Shaping a nanobody against a deer mouse HSR domain-containing protein

The target is an HSR domain-containing protein from the deer mouse Peromyscus maniculatus bairdii, and the sequence used here may be just one domain of it. The site is mostly helical and lies largely near the N-terminus, where hydrophobic side chains sit among basic ones.

Target sequence: FELLTKARMFKHFHENKVEIASAITKPFPFLMSLQDRGFISEQKFQVSEENELSPDSKPVVYDILSDLQKKFSLPLLQVIFSTTHLKAYPDLKETMRSFLDGNYSSHLSCCPVVPQPLGPK

The starting binder is a nanobody of 121 residues: QVQLQESGGGLVQPGGSLRLSCAASGRIPSNALMSWFRQAPGKEREFVAVALRSGDATFYADSVQGRFTVSRDDAKNTVYLQMNSLKPEDTAVYYCAIEIFYGSGRSAAYWGQGTQVTVSS

Modelled complex:
């Protein structure tokens, strides 16, 4: 489709981790879903679950998203915005919409783009 | 209009290293996407890497993760691709691209002419 789609999605994910984390208000089903699909290790899952129980709990989901950014992929976005997660975390719907609107703009066609093979033999 | 010029391509043995540079003809906004793509003979152009801003986040295609490093020097209007542990399947024309965002969902993409990288024994 568009060559720049992955780069734009990565930019939007990087810039919106707080918004995504703010919508994910409880560990179930998010942590278990990530563990089941191999996106987080057993060790990371256990540490994250313990931190949710701490009186001085840290922003566990933000830390997880920051780790996942290091191996970002479009399948990761599909899991984050899965039907299961959208039902459990209704505020994710607005965040998902911003990904679709912000990353599929047709404005690329408003400016000249020079085709890029250095050319013929 | 932004013009991009790649350099640093060449012939290298498997396991070798090359460093590509892409210089832009004007100031690159800090929020621009600066990306590398490549096109092997008979294949479609594919994403390689993206850098958001100097010292900020990077993202890589799976096939190059851990071997390639993208960086940018916004003061020099230049993006770099350090390619280590090169393999014959990395043989391609490498293109840099910049996407500049003007607000209101509008953007423009510019492409370089490409530089040939050949990895052969």
């Amino acid at each position: 489709f568009e060559l720049l789609t992955k780069a734009r999605m990565f930019k939007h994910f990087h810039e919106n981790k707080v918004e995504i984390a703010s919508a994910i208000t409880k560990p179930f089903p998010f942590l278990m879903s990530l563990q089941d699909r191999g996106f987080i290790s057993e060790q990371k899952f256990q540490v994250s679950e313990e931190n949710e129980l701490s009186p001085d709990s840290k922003p566990v989901v933000y830390d997880i998203l920051s780790d996942l950014q290091k191996k970002f992929s479009l399948p990761l976005l599909q899991v984050i915005f899965s039907t299961t997660h959208l039902k459990a975390y209704p505020d994710l719907k607005e965040t998902m919409r911003s990904f679709l609107d912000g990353n599929y703009s047709s404005h690329l066609s408003c400016c000249p783009v020079v085709p890029q093979p250095l050319g013929p033999k | 209009q932004v013009q991009l010029q790649e350099s640093g391509g060449g012939l290298v043995q498997p396991g070798g290293s090359l460093r590509l540079s892409c210089a832009a003809s004007g100031r690159i906004p800090s929020n621009a996407l600066m990306s590398w793509f490549r096109q092997a003979p008979g294949k479609e152009r594919e994403f390689v890497a993206v850098a958001l801003r100097s010292g900020d986040a990077t993202f890589y295609a799976d096939s190059v993760q851990g071997r390639f490093t993208v960086s940018r020097d916004d003061a020099k209007n230049t993006v770099y691709l350090q390619m280590n542990s090169l393999k014959p399947e990395d043989t391609a024309v490498y293109y840099c691209a910049i996407e500049i965002f003007y607000g209101s969902g509008r953007s423009a993409a510019y492409w370089g002419q490409g530089t040939q990288v050949t990895v052969s024994s």

All structures and binding changes here are computed predictions, and none has been confirmed by measurement. Numbering runs sequentially along each chain and follows no antibody scheme.

In the starting model, the binder's framework residues Phe37, Arg45 and Trp111 gather around target Leu3. CDR1 lies against target Ala7, Arg8 and Lys11, CDR2 covers target Phe10, His14 and Phe72, and CDR3 forms a salt bridge with target Arg8. Each step changes the parent, meaning the best binder design so far.

The first step is Phe59Leu in CDR2, where the phenylalanine rests against target Phe10 and Phe72. Judged against the parent, the change confers greatly improved predicted binding, and it is kept. Leu59 holds both aromatic partners and adds target Lys6. The binder also shifts, bringing its Phe101 onto target Arg8 and taking its Arg45 off target Leu3. A smaller, more flexible hydrophobic side chain probably fits beside the target's rings better than another ring does.

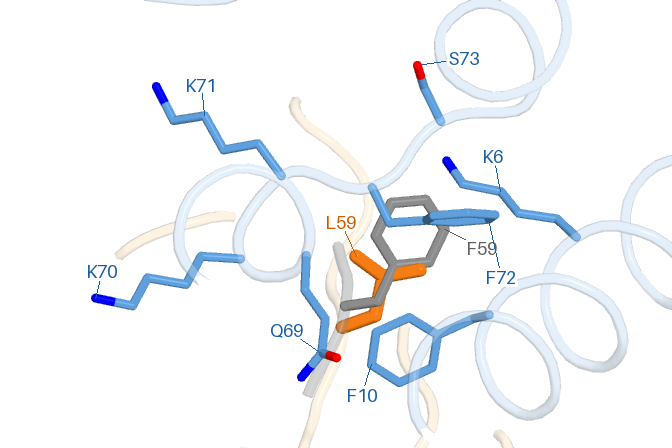
Phe59Leu near target Lys6, Phe10 and Phe72, with the old side chain in gray, the new one in orange and target residues in blue. In every panel, a dashed line is a polar contact in that particular model; a bond that most other predictions lack is treated as absent in the text.

Next comes Tyr102Asn, at a CDR3 position that has no lasting contact with the target. By the model's reckoning, the variant is about as good a binder as the parent, which stays in place. The asparagine finds no partner either, although binder Arg45 returns to target Leu3 as the pose moves. This side chain seems to contribute little to the interface.

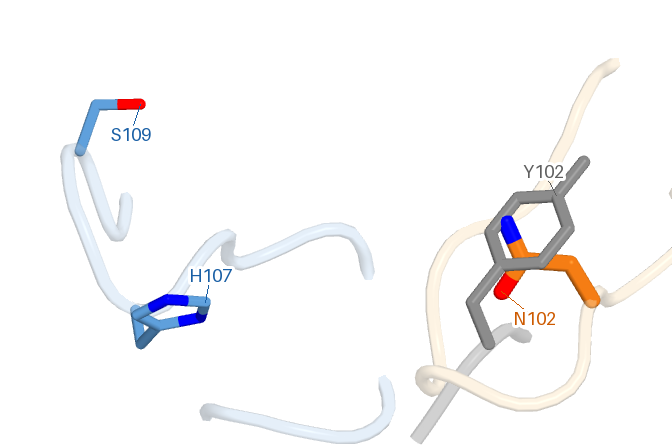
Tyr102Asn, shown with target His107 and Ser109.

Step three pairs Leu52Phe with Leu59Phe, both in CDR2. Leu52 lies across target Phe10, Lys11 and His14, while Leu59 meets target Lys6, Phe10 and Phe72. Set against the parent, the variant's predicted binding is far inferior, and it is dropped. The model cannot place it reliably, so there are no new contacts to read. Undoing the first step could account for the loss by itself, which leaves the effect of Phe52 unknown.

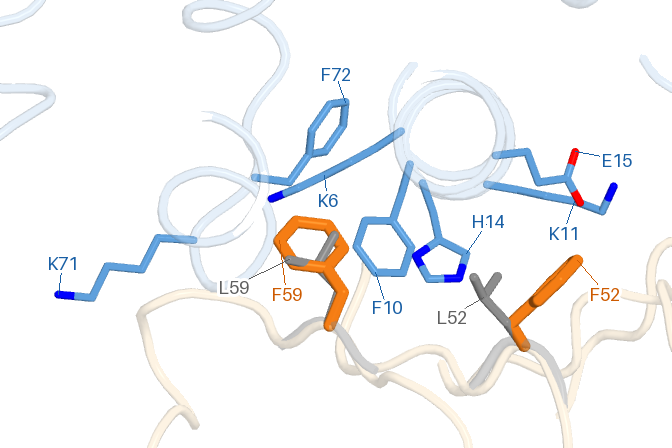
Leu52Phe and Leu59Phe laid onto the parent's pose, with target Lys6, Phe10, Lys11, His14 and Phe72.

Step four combines Leu52Trp, at the same spot over target Phe10, Lys11 and His14, with Arg106Leu in CDR3, where the arginine has no regular partner. What this pair does to computed binding is reduce it sharply, so the parent stands. Again no trustworthy placement emerges. Tryptophan may be too bulky for the space that leucine fills against the helix, but the CDR3 change could share the blame.

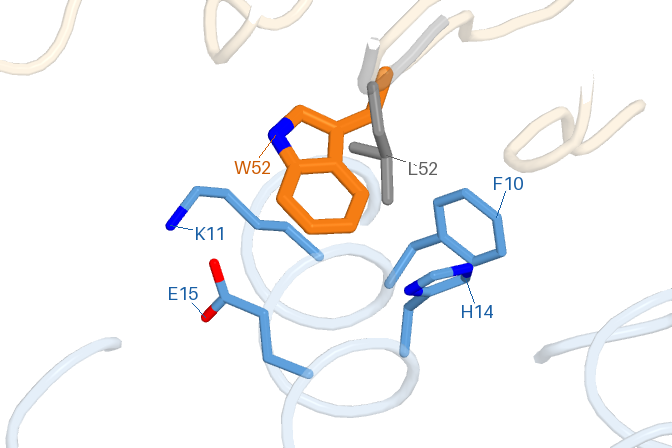
Leu52Trp beside target Phe10, Lys11, His14 and Glu15.

Step five brings Leu33Phe in CDR1 and Tyr110Leu in CDR3. Leu33 sits against target Ala7, Arg8 and Lys11, whereas Tyr110 makes no consistent contact. The variant is predicted to be a much worse binder than the parent and is set aside. Phe33 reaches the same residues as the leucine, and Leu110 stays unengaged. The pose moves, with binder Phe101 leaving target Arg8 and binder Arg45 meeting target Leu3. A ring at position 33 may fit poorly so near the helix, though this step cannot separate the two changes.

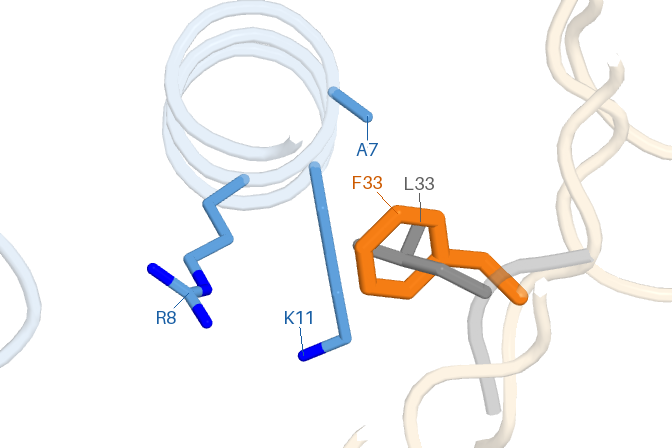
Leu33Phe with target Ala7, Arg8 and Lys11.

Ala109Gly then removes a methyl group from a CDR3 residue that has no steady hold on the target. This form of the binder is expected to grip less tightly, so alanine stays. In the shifted pose Gly109 only grazes target Cys110, which does not explain the loss. One possibility is that glycine loosens the loop and makes its bound shape harder to maintain.

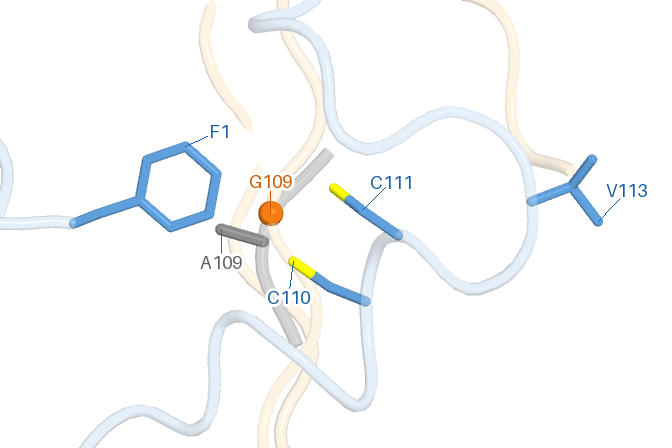
Ala109Gly, shown with target Phe1, Cys110, Cys111 and Val113.

Step seven is Tyr110Asp, which puts a charge in place of the unengaged CDR3 tyrosine. Judged against the parent, it confers no real change in modelled binding and is not carried forward. Asp110 also lacks a stable contact, while binder Arg45 regains target Leu3. Since the tyrosine appears dispensable, Leu33Phe becomes the likelier cause of the loss in step five.

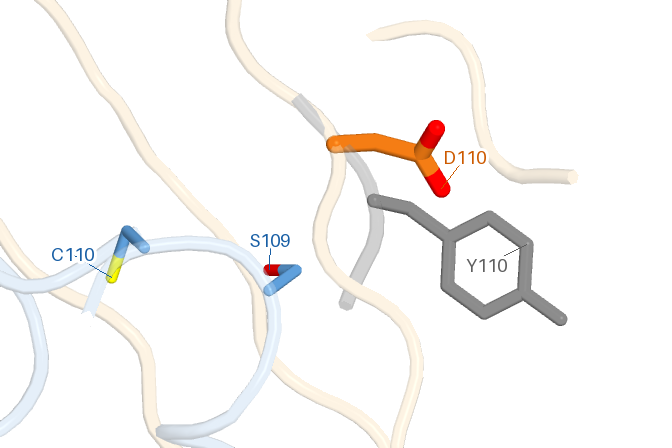
Tyr110Asp with target Ser109 and Cys110.

Step eight makes Ser35Pro in CDR1 and Gly105Leu in CDR3. In the parent, Ser35 just brushes target Ala7, and Gly105 has only a faint contact with target Ser105. By the model's reckoning, the variant is a stronger binder, and it becomes the parent, with both changes joining Leu59. Pro35 settles against target Leu4 and Ala7, and Leu105 skims target Tyr104, Ser106 and His107. Binder Arg45 picks up target Leu3, and binder Val50 lets go of target Ala7. Proline's nonpolar ring plausibly suits this patch better than a hydroxyl does, but either change could be behind the gain.

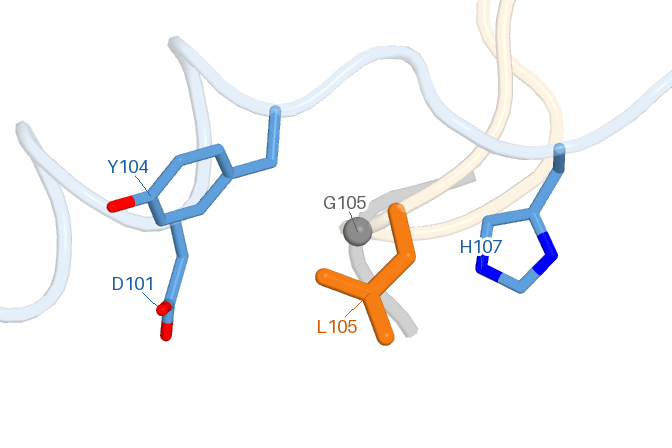
Gly105Leu alongside target Asp101, Tyr104 and His107.

Thr58Leu follows in CDR2, where the threonine lightly touches target Phe10. Set against the new parent, its computed binding is inferior, and threonine is retained. The pose shifts, and Leu58 makes only glancing contact with target Phe10 and Gln69. The contacts offer no clear cause, although the leucine seems to add hydrophobic surface without burying much of it.

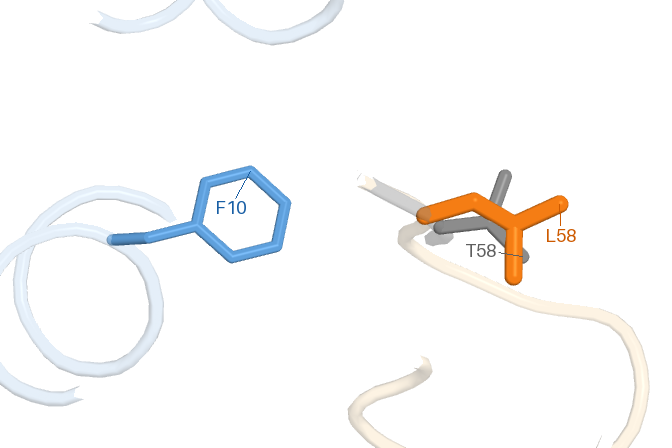
Thr58Leu next to target Phe10.

Step ten is Phe101Tyr, adding a hydroxyl to the CDR3 ring that leans on target Arg8 and Lys11. Its effect on predicted binding is to improve it, and Tyr101 is carried forward. After a shift in pose, the tyrosine rests on target Lys11 and no longer on target Arg8, so extra contact is not the explanation. A polar tip may simply be more at home among these basic side chains.

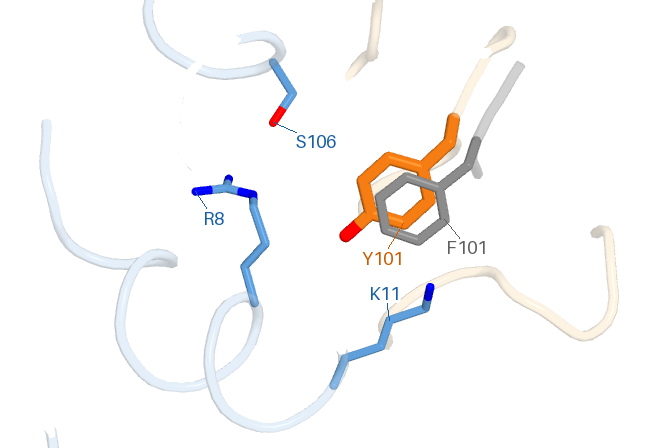
Phe101Tyr with target Arg8, Lys11 and Ser106.

Glu99Ser changes the CDR3 residue that lies against target Leu4 and forms the salt bridge with target Arg8. The variant is modelled as a far worse binder than the parent and is discarded. Ser99 still hydrogen bonds to target Arg8 in a shifted pose, but both the charge pairing and the contact with target Leu4 are gone. A short neutral side chain apparently cannot replace glutamate's charge and reach.

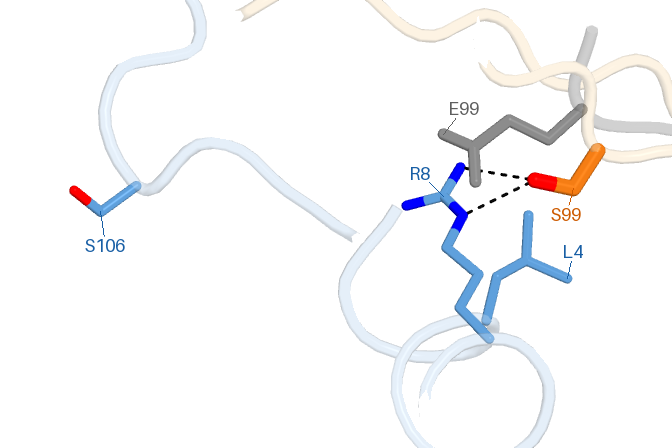
Glu99Ser, shown with target Leu4, Arg8 and Ser106.

Step twelve joins Leu59Ile to Leu105Phe. Leu59 is nestled against target Lys6, Phe10 and Phe72, and Leu105 by now only brushes target Ser105. This form is predicted to grip the target much less tightly, so both leucines stay. Ile59 keeps the same partners, while Phe105 has no lasting one. As the binder moves, its Pro35 loses target Ala7, its Asn31 gains a backbone hydrogen bond to target Lys11, and its Arg106 comes up against target Arg8. That meeting of positive charges may be costly, as may isoleucine's branching next to the backbone, but neither change is tested alone.

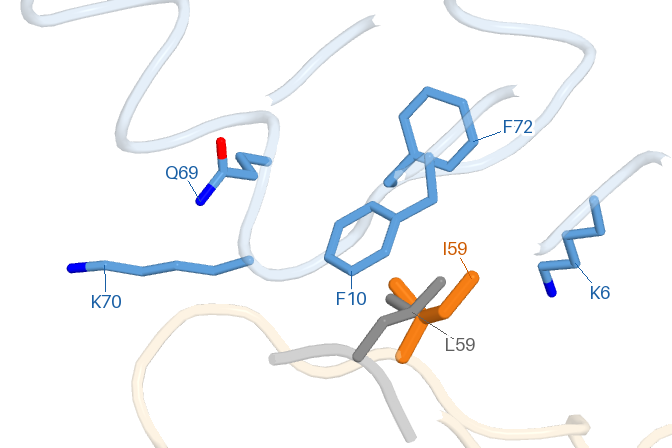
Leu59Ile among target Lys6, Phe10, Gln69, Lys70 and Phe72.

Tyr101Glu swaps the ring resting on target Lys11 for an acid. Judged against the parent, it confers essentially no change in predicted binding, and tyrosine remains. Glu101 makes only marginal contact with target Lys11 and His12. Attraction to the basic surface may make up for the lost packing. This fits step ten as well, since the position seems to reward a polar end without requiring a ring.

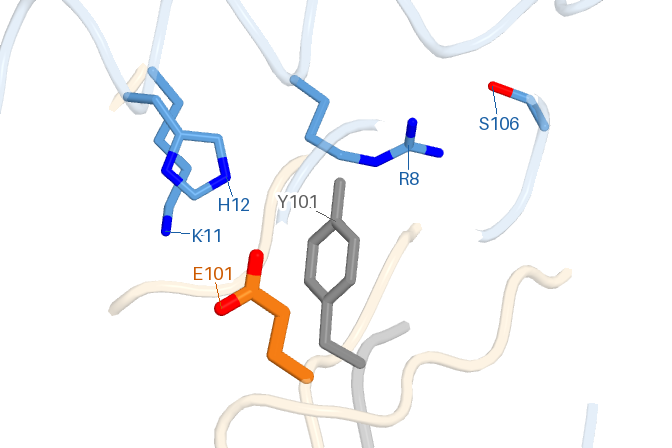
Tyr101Glu with target Arg8, Lys11 and His12.

Leu33His alters the CDR1 leucine that spans target Ala7, Arg8 and Lys11. By the model's reckoning, the variant is a far weaker binder, and it is not kept. His33 retains only target Lys11, and binder Tyr101 loses its own contact with that lysine. A flat, polar ring probably cannot follow the alanine methyl and the hydrocarbon stems of arginine and lysine as leucine does. Together with step five, this suggests that shape matters here along with hydrophobicity.

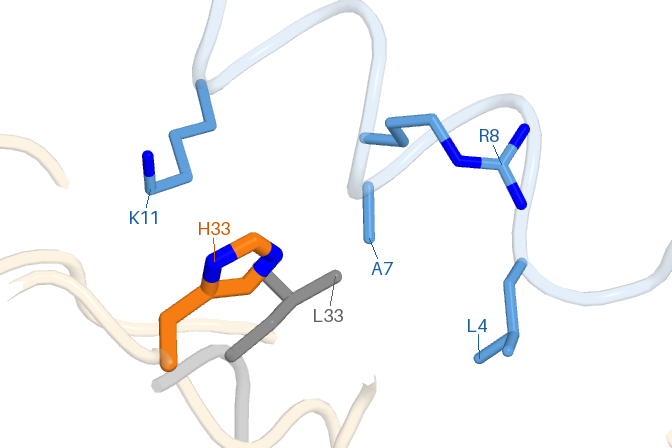
Leu33His beside target Leu4, Ala7, Arg8 and Lys11.

Step fifteen combines Pro35Ser with Arg106Ser. The CDR1 proline sits against target Ala7, and the CDR3 arginine has no stable contact. Set against the parent, the variant's computed binding is far inferior, so neither change is adopted. Ser35 only skims target Leu4 and Ala7, and binder Ser106 finds no partner. The shifted pose brings binder Phe47 to target Lys6 and binder Val50 to target Ala7, evidently without compensating. The result is consistent with a useful role for proline, though an indirect role for the arginine cannot be excluded.

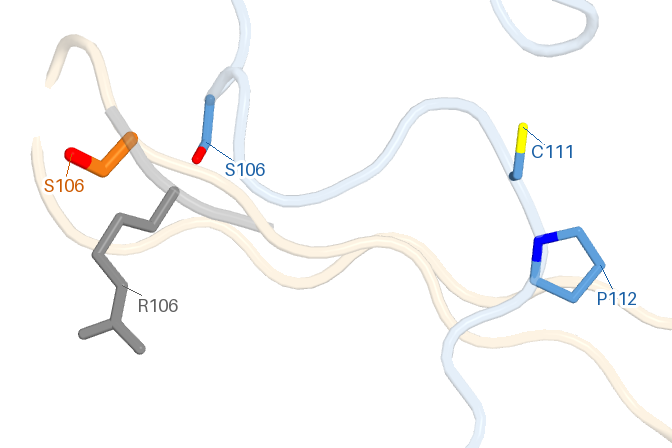
Arg106Ser, shown with target Ser106, Cys111 and Pro112.

The best design overall is the one from step ten, carrying Ser35Pro, Phe59Leu, Phe101Tyr and Gly105Leu. It is predicted to bind far better than the starting nanobody, and its interface is modelled with confidence.

Final sequence: QVQLQESGGGLVQPGGSLRLSCAASGRIPSNALMPWFRQAPGKEREFVAVALRSGDATLYADSVQGRFTVSRDDAKNTVYLQMNSLKPEDTAVYYCAIEIYYGSLRSAAYWGQGTQVTVSS

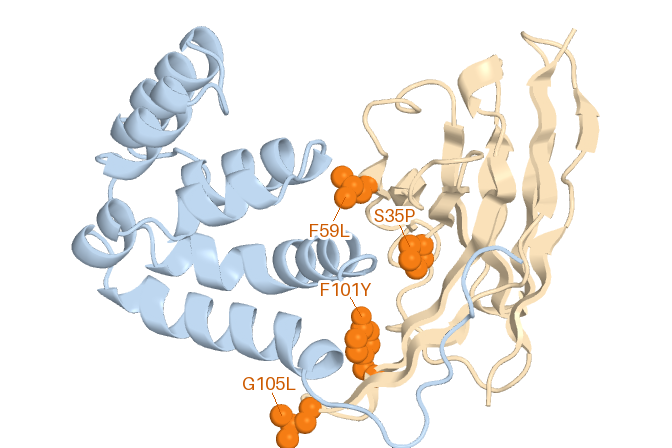
The whole final complex, with the target in pale blue, the binder in pale orange and the side chains that differ from the start as orange spheres.

For this target, the predictions favor moderately sized aliphatic side chains along the N-terminal helix. That means binder Leu33 over target Ala7, Arg8 and Lys11, binder Leu52 over target Phe10, Lys11 and His14, and binder Leu59 against target Lys6, Phe10 and Phe72. They also favor glutamate at binder position 99 to pair with target Arg8, and a polar-tipped residue, tyrosine or glutamate, at binder position 101 near target Lys11. Binder Pro35 and Leu105 are favored as a pair, with the proline making the firmer contact. The framework cluster around target Leu3 and the hydrogen bond from binder Asp56 to target His14 also belong to the final interface, although no step changes those residues.

The predictions argue against rings at binder positions 33 and 59, and less certainly at 52, where they appear only alongside other changes. They also disfavor serine in place of binder Glu99, leucine at 58 and glycine at 109. Binder positions 102 and 110 make no steady contact and each tolerate a polar replacement, so they look like the places with the most freedom to vary.